A single tryptophan sits on a helix of the UPF0235 protein COA94_00010 from a Rickettsiales bacterium, beside a set of strands rich in isoleucine. This surface was the target for a nanobody, altered one mutant at a time. Every structure here was computed, and every verdict on binding came from a prediction rather than a measurement.

Target: MPKIALKVKAGARQNSINGIIEIDNKPYLKLSIKSSPEKGKANKMIIDFLAKEWGMRKSDLTIISGKTSQYKILHIKEP

Starting nanobody: QVQLQESGGGLVQAGGSLRLSCAASGRTDGLIIMGWFRQAPGKEREFVTAINWLLGTTNYADSVKGRFTISRDNAKNTAYLQMNSLKPEDTAVYYCAGDRGVRSSLSPDAAYWGQGTQVTVSS

The predicted pose of the binder on its target:
Amino acid sequence: MPKIALKVKAGARQNSINGIIEIDNKPYLKLSIKSSPEKGKANKMIIDFLAKEWGMRKSDLTIISGKTSQYKILHIKEP
Amino acid sequence: QVQLQESGGGLVQAGGSLRLSCAASGRTDGLIIMGWFRQAPGKEREFVTAINWLLGTTNYADSVKGRFTISRDNAKNTAYLQMNSLKPEDTAVYYCAGDRGVRSSLSPDAAYWGQGTQVTVSS
């Protein structure tokens, strides 16, 4: 199942996808998330935001690494 | 609002090579997947290739596997299609396409399309 890397800026004024950057030849999806950096709130908002953005169920998206870090790994269950 | 612009088309002899470019501009931040379709005269538009560089996946139509290579330069928001060992059957208008989301490939209902570039392969 596919996994993607995220680079997350918490405490933003709006949720948005801000593009893709490469770090050591690995692509990261840049996100701005309104929620405070508190782990549970930001991570839930990331899931809610991306599920809506991609037309997927929330249960198809799981943060599997970096739950307390701006650098996270998201597992994606393809429809 | 994403604008896609193809370039690099032209006339080439069979066995030759061309490299197509597709530059994306506008609100490209959510543009994760890019690729090409092609349409020959009197035929339906057909899928050629796509890259989802966030997932690290590439997909190719069977007719082009081993001859065509898709890549993307994220800093330039540009996808490239290297076409080698070209055949007269590759003659078509090549359309760049793009979409948001994490799909592994593109469908004919992709959200964004370029205007097309002609590739003509003579024998």

Numbering runs sequentially along each chain, with no antibody scheme. At the outset, the nanobody's CDR2 laid Trp53, Leu54 and Leu55 over a largely hydrophobic patch around the target's Ile4, Ile20 and Pro27. CDR1 met the target's Asn18 and Gly19, while CDR3 reached its tryptophan, Trp54. Each mutant was built on the best design so far, called the reference.

Against the target, p.Gly101Glu with p.Val102Ile in CDR3 made for an essentially unchanged binder in the prediction. Gly101 had only grazed the target's Trp54, and glutamate found no lasting partner. Isoleucine rested on the target's Trp54 and Ile76, just as valine had. The starting design remained the reference.

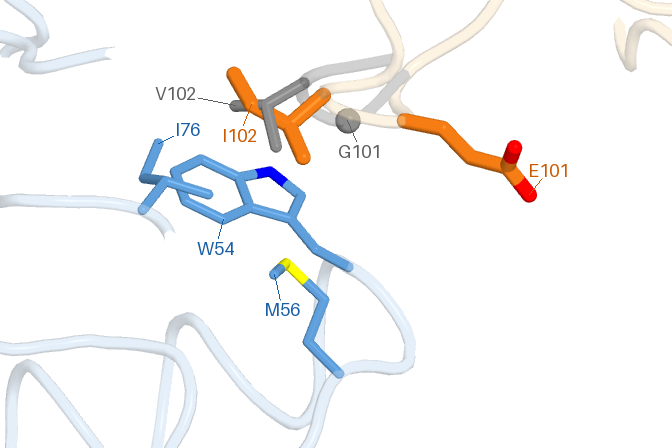
The changes p.Gly101Glu and p.Val102Ile near target Trp54, Met56 and Ile76, with old side chains gray, new ones orange and target residues blue. Dashes in these pictures mark polar contacts in a single prediction; some don't hold up in repeat predictions, and the text doesn't count them.

Carrying p.Leu54His and p.Leu55Lys in CDR2, the nanobody was predicted to attach far less firmly. Leu54 had nestled among the target's Ile4, Ile20, Pro27 and Leu29, with Leu55 against its Pro2 and Ile4. The mutant could not be placed reliably, plausibly because polar side chains are costly to bury on so greasy a surface.

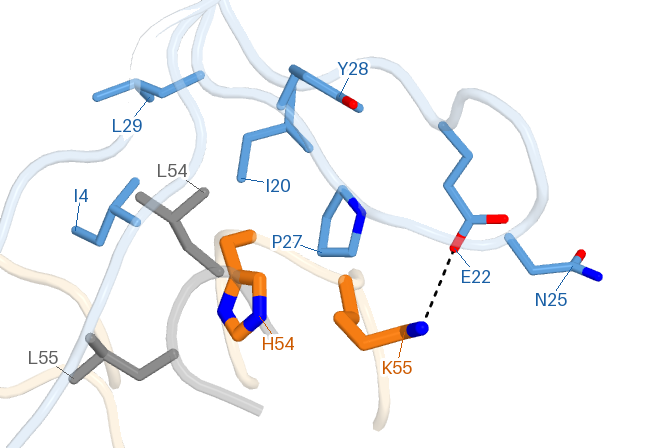
The changes p.Leu54His and p.Leu55Lys by target Ile4, Ile20, Pro27 and Leu29.

With p.Asp29Ser in CDR1 and p.Gly101Leu in CDR3, modelled binding came out about equal to the reference. Serine preserved aspartate's contact with the target's Asn18 and its main-chain hydrogen bond to Gly19, adding a bond to the Ile17 backbone. Leucine leaned on the target's Trp54, but neighbouring Val102 let go of target Ile76. Gains and losses may have cancelled, and neither change was kept.

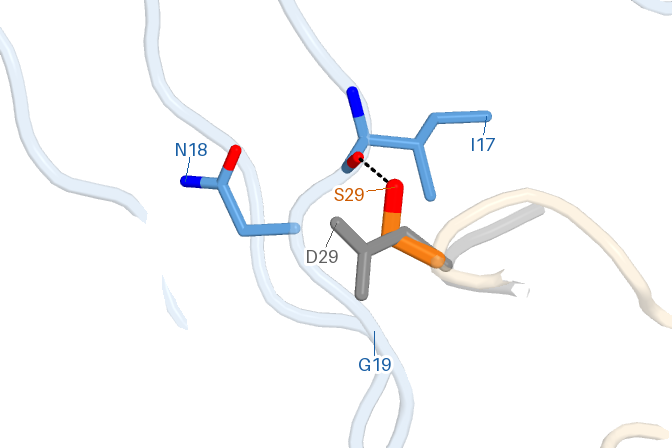
The change p.Asp29Ser beside target Ile17, Asn18 and Gly19.

The pair p.Ile32Val in CDR1 and p.Val102Ala in CDR3 made for a worse predicted binder. Valine settled against the target's Ile20, which isoleucine had only brushed, while alanine held the target's Trp54 but fell short of Ile76. The nanobody's Trp53 also left target Glu22. Lost packing may have outweighed new hydrogen bonds from its Ser104 to target Glu78.

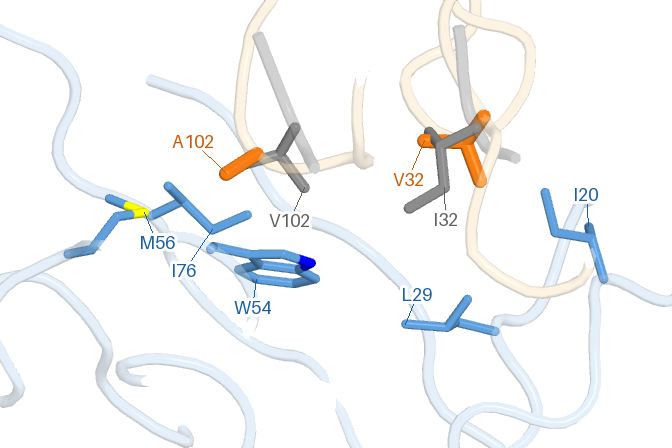
The changes p.Ile32Val and p.Val102Ala with target Ile20, Trp54 and Ile76.

Carrying p.Gly101Ser and p.Ser104Gln in CDR3, the nanobody was expected to attach about as firmly as before. Serine at 101 skimmed the target's Trp54, as glycine had. Glutamine reached target Glu78, previously almost untouched, for packing and a hydrogen bond. Such bonds compete with water, which may explain the lack of benefit, and the reference stood.

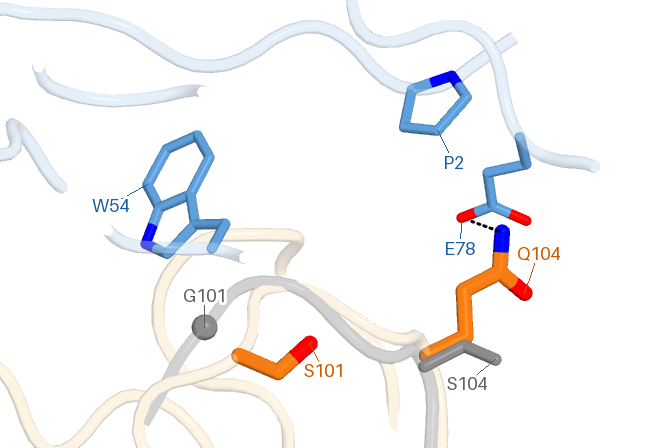
The changes p.Gly101Ser and p.Ser104Gln near target Trp54 and Glu78.

With p.Arg100Lys and p.Val102Ile in CDR3, computed binding came out stronger, and this mutant became the reference. Position 100 traded a faint contact with the target's Glu53 for an equally faint one with Trp54, while position 102 still lay on target Trp54 and Ile76. These contacts did not explain the gain, and neither change was tested alone.

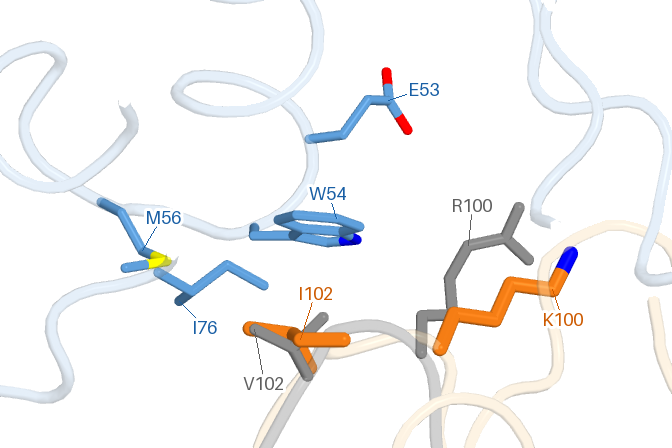
The changes p.Arg100Lys and p.Val102Ile by target Glu53, Trp54 and Ile76.

Against the target, p.Gly30Tyr in CDR1 with p.Leu54Tyr in CDR2 made for a far worse binder in the model. Gly30 had sat lightly by the target's Ile17, and Leu54 in its hydrophobic cluster. No trustworthy complex emerged, perhaps because one or both rings needed more room than the site offered.

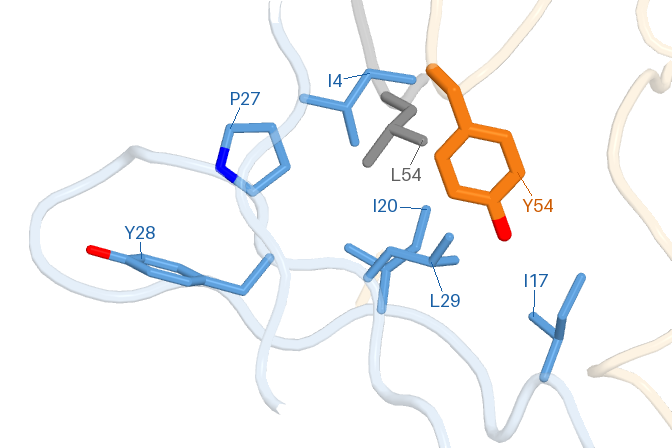
The change p.Leu54Tyr among target Ile4, Ile20, Pro27 and Leu29.

Carrying p.Asp29Asn in CDR1, the nanobody was predicted to hold on with roughly equal firmness. Asparagine stayed against the target's Asn18 and Gly19 but lacked the main-chain bond to Gly19, while the nanobody's framework residue Asn74 picked up target Glu22. The negative charge seemed dispensable, though the reference kept it.

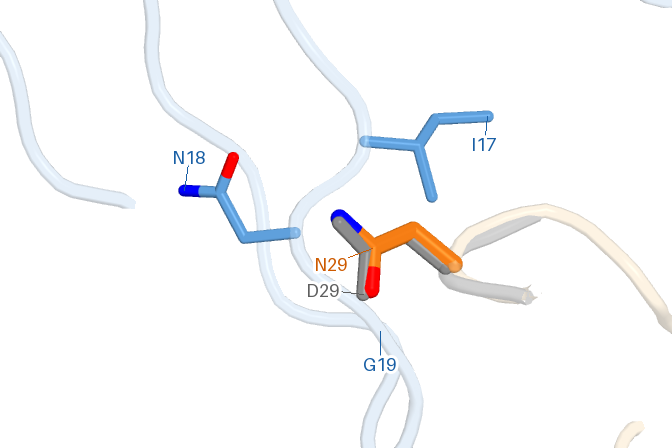
The change p.Asp29Asn next to target Ile17, Asn18 and Gly19.

With p.Ile32Met in CDR1 and p.Leu54Phe in CDR2, predicted binding came out far weaker. In the reference, Ile32 rested on the target's Trp54 and Leu54 on the strands around target Ile20, but the mutant had no dependable docking. Both replacements were hydrophobic, so shape was a likelier problem than polarity.

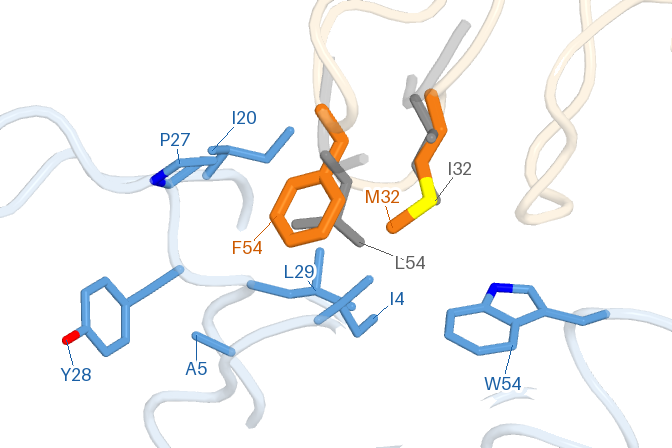
The changes p.Ile32Met and p.Leu54Phe amid target Ile4, Ile20, Leu29 and Trp54.

On its own, p.Gly30Phe in CDR1 made for a worse modelled binder. The ring pressed on the target's Ile17, which glycine had hardly reached, but the nanobody's Asp29 lost both its contact with target Asn18 and its main-chain bond to Gly19. The added bulk, or the loss of glycine's flexibility, probably shifted the loop.

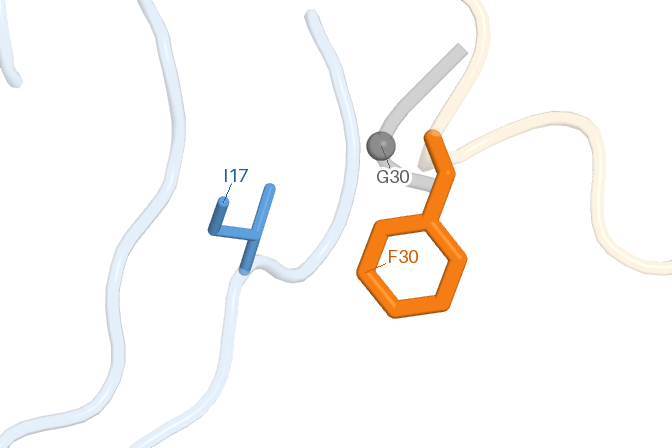
The change p.Gly30Phe against target Ile17.

Carrying p.Leu31Arg in CDR1 and p.Leu54Pro in CDR2, the nanobody was expected to attach far less firmly. Leu31 had only grazed the target's Ile20, whereas Leu54 was well surrounded, and the mutant's position was left uncertain. Proline could have distorted CDR2 and underfilled the cluster, while arginine brought charge near a nonpolar surface.

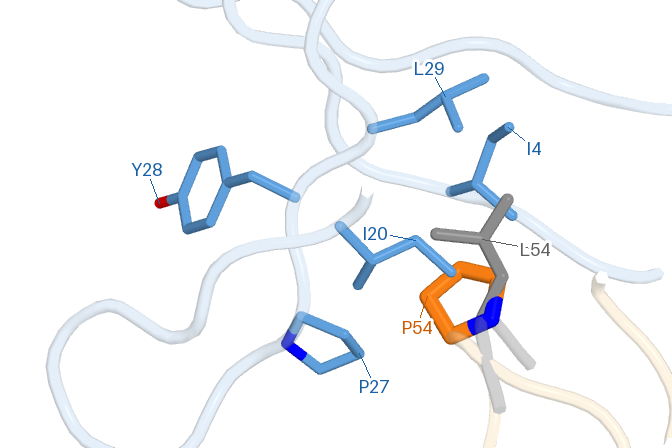
The change p.Leu54Pro, laid onto the earlier design's pose, with target Ile4, Ile20, Pro27 and Leu29.

With p.Leu55Phe in CDR2, computed binding came out weaker than for the reference. Leucine there rested only on the target's Pro2, and phenylalanine spread to Ile4 and Ile76 as well. Over in CDR1, however, Asp29 lost its main-chain bond to target Gly19, suggesting that the larger ring had nudged the whole nanobody.

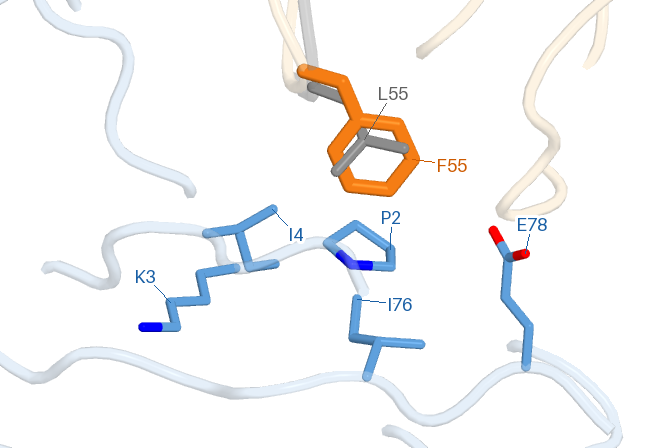
The change p.Leu55Phe beside target Pro2, Ile4 and Ile76.

Against the target, p.Ile32Phe in CDR1 with p.Ile102Arg in CDR3 made for a far worse predicted binder. Both isoleucines had lain on the target's Trp54, with Ile102 also covering Ile76. The mutant found no convincing fit, possibly because a bulky ring and a long, charged side chain suited that hydrophobic spot poorly.

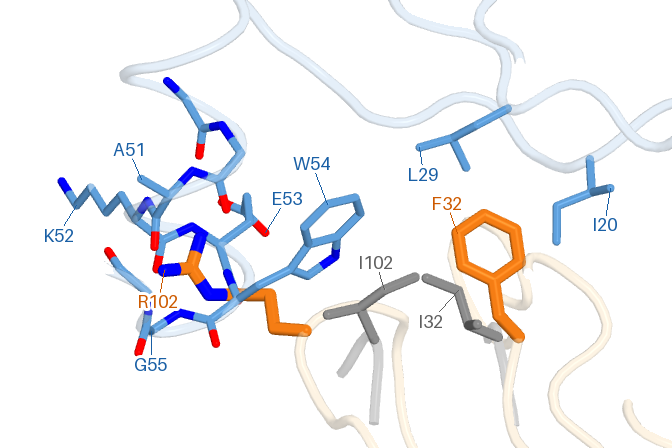
The changes p.Ile32Phe and p.Ile102Arg, laid onto the earlier design's pose, around target Trp54 and Met56.

Carrying p.Ile32Tyr in CDR1 and p.Leu55Val in CDR2, the nanobody attached far less firmly in the prediction. The old residues had met the target's Trp54 and Pro2, respectively, but the new ones could not be located with confidence. Crowding at 32 was again a suspect, although the shorter valine may have contributed.

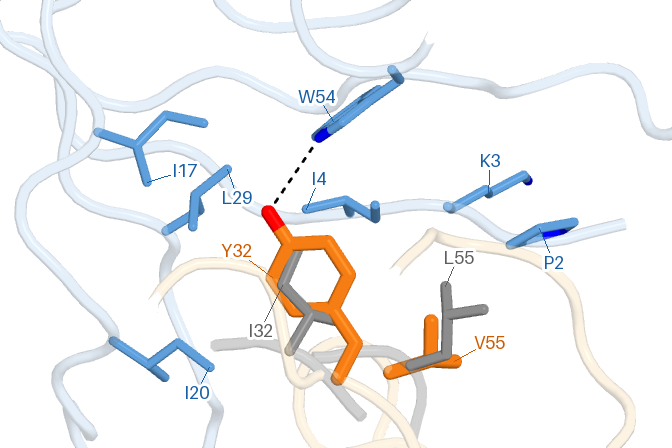
The changes p.Ile32Tyr and p.Leu55Val near target Pro2, Ile4, Ile20 and Trp54.

With p.Leu55Lys in CDR2 and p.Ser104Lys in CDR3, modelled binding came out weaker. Lys55 gave up the target's Pro2 and merely brushed Ile4, while Lys104 lost serine's slight contact with target Glu78 despite their opposite charges. The nanobody's Arg103 gained packing on target Met56, a salt bridge to Asp60 and a hydrogen bond to the Lys77 backbone, apparently without making up the difference.

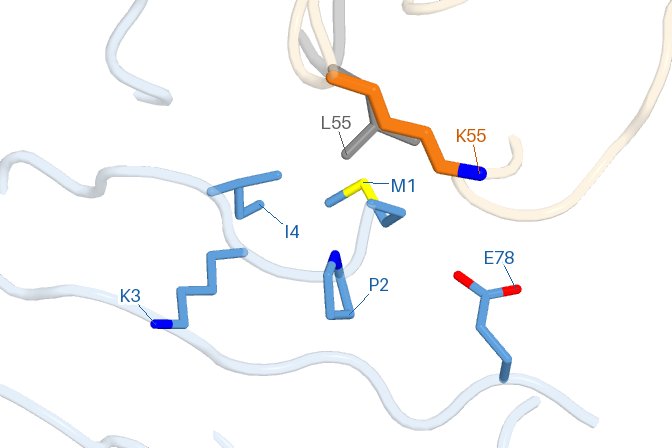
The change p.Leu55Lys by target Pro2, Ile4 and Glu78.

The pair p.Gly56Leu in CDR2 and p.Gly101Arg in CDR3 made for a better predicted binder and became the reference. Where the glycines had offered little or nothing, leucine now covered the target's Pro27 and arginine lay against its Trp54. The nanobody's Ile102 also reached target Ile4. Arginine's long, flat-tipped side chain suits an aromatic ring, but either change could have supplied the gain.

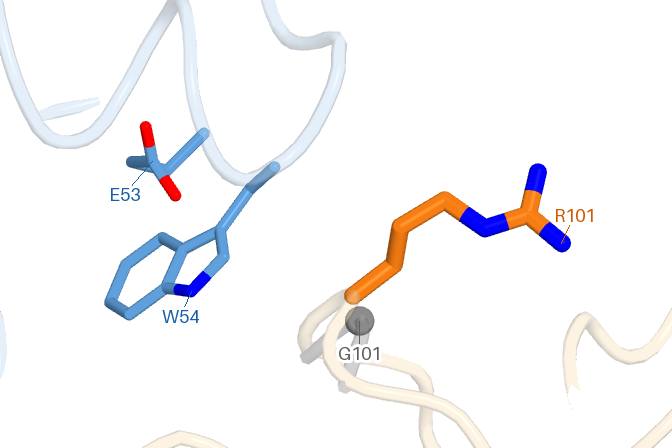
The change p.Gly101Arg alongside target Glu53 and Trp54.

Carrying p.Ile32Thr in CDR1, the nanobody was predicted to attach more firmly, and the change was kept. Threonine withdrew from the target's Trp54 and only grazed Ile20. The backbone of the nanobody's Ser104 gained a hydrogen bond to target Glu78, while its Asn74 lost one to target Ile20 and its Ile102 left target Ile4. The contacts gave no clear explanation, though a smaller residue may have let the loops settle.

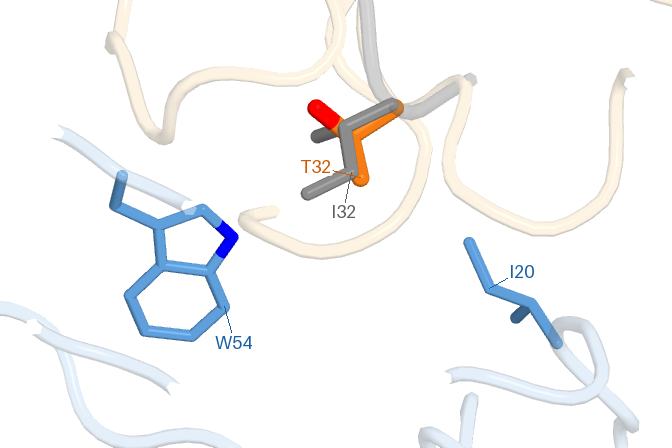
The change p.Ile32Thr with target Ile20 and Trp54.

That mutant was the best overall, with a confidently modelled interface and far stronger predicted binding than the start. It combined p.Ile32Thr, p.Gly56Leu, p.Arg100Lys, p.Gly101Arg and p.Val102Ile.

Final nanobody: QVQLQESGGGLVQAGGSLRLSCAASGRTDGLTIMGWFRQAPGKEREFVTAINWLLLTTNYADSVKGRFTISRDNAKNTAYLQMNSLKPEDTAVYYCAGDKRIRSSLSPDAAYWGQGTQVTVSS

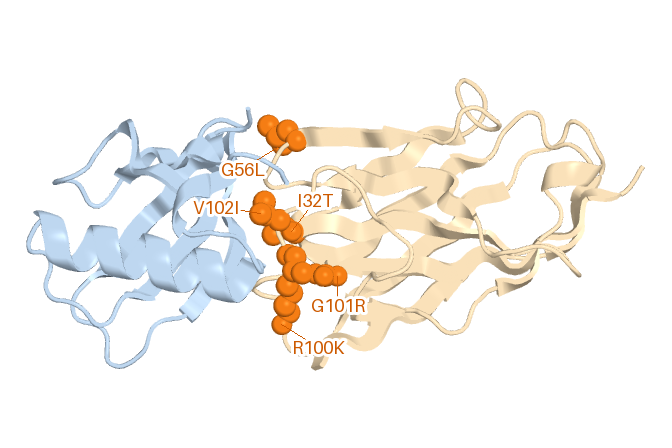
The whole final complex, with the target pale blue, the nanobody pale orange and side chains that differ from the start as orange spheres.

The predictions favored aliphatic side chains across the target's strands: the nanobody's Leu54 against Ile4, Ile20 and Leu29, its Leu55 on Pro2 and its Leu56 on Pro27, with Trp53 adding a ring over Ile20. At the target's Trp54, they favored a CDR3 combining a backbone hydrogen bond from Lys100, a long Arg101 and a branched, hydrophobic Ile102 that also covered target Met56 and Ile76. Polar contacts completed the interface, from the nanobody's Asn74 to target Glu22 and its Ser104 to Glu78, while position 29 tolerated several small polar residues.

The predictions also favored keeping nanobody positions 30 and 32 small, with glycine and threonine, and avoiding phenylalanine or lysine at 55 and alanine or arginine at 102. Every mutant that replaced Leu54 fared far worse. Many of these warnings came from paired changes, but together they pointed to a target that preferred close hydrophobic fit to extra bulk.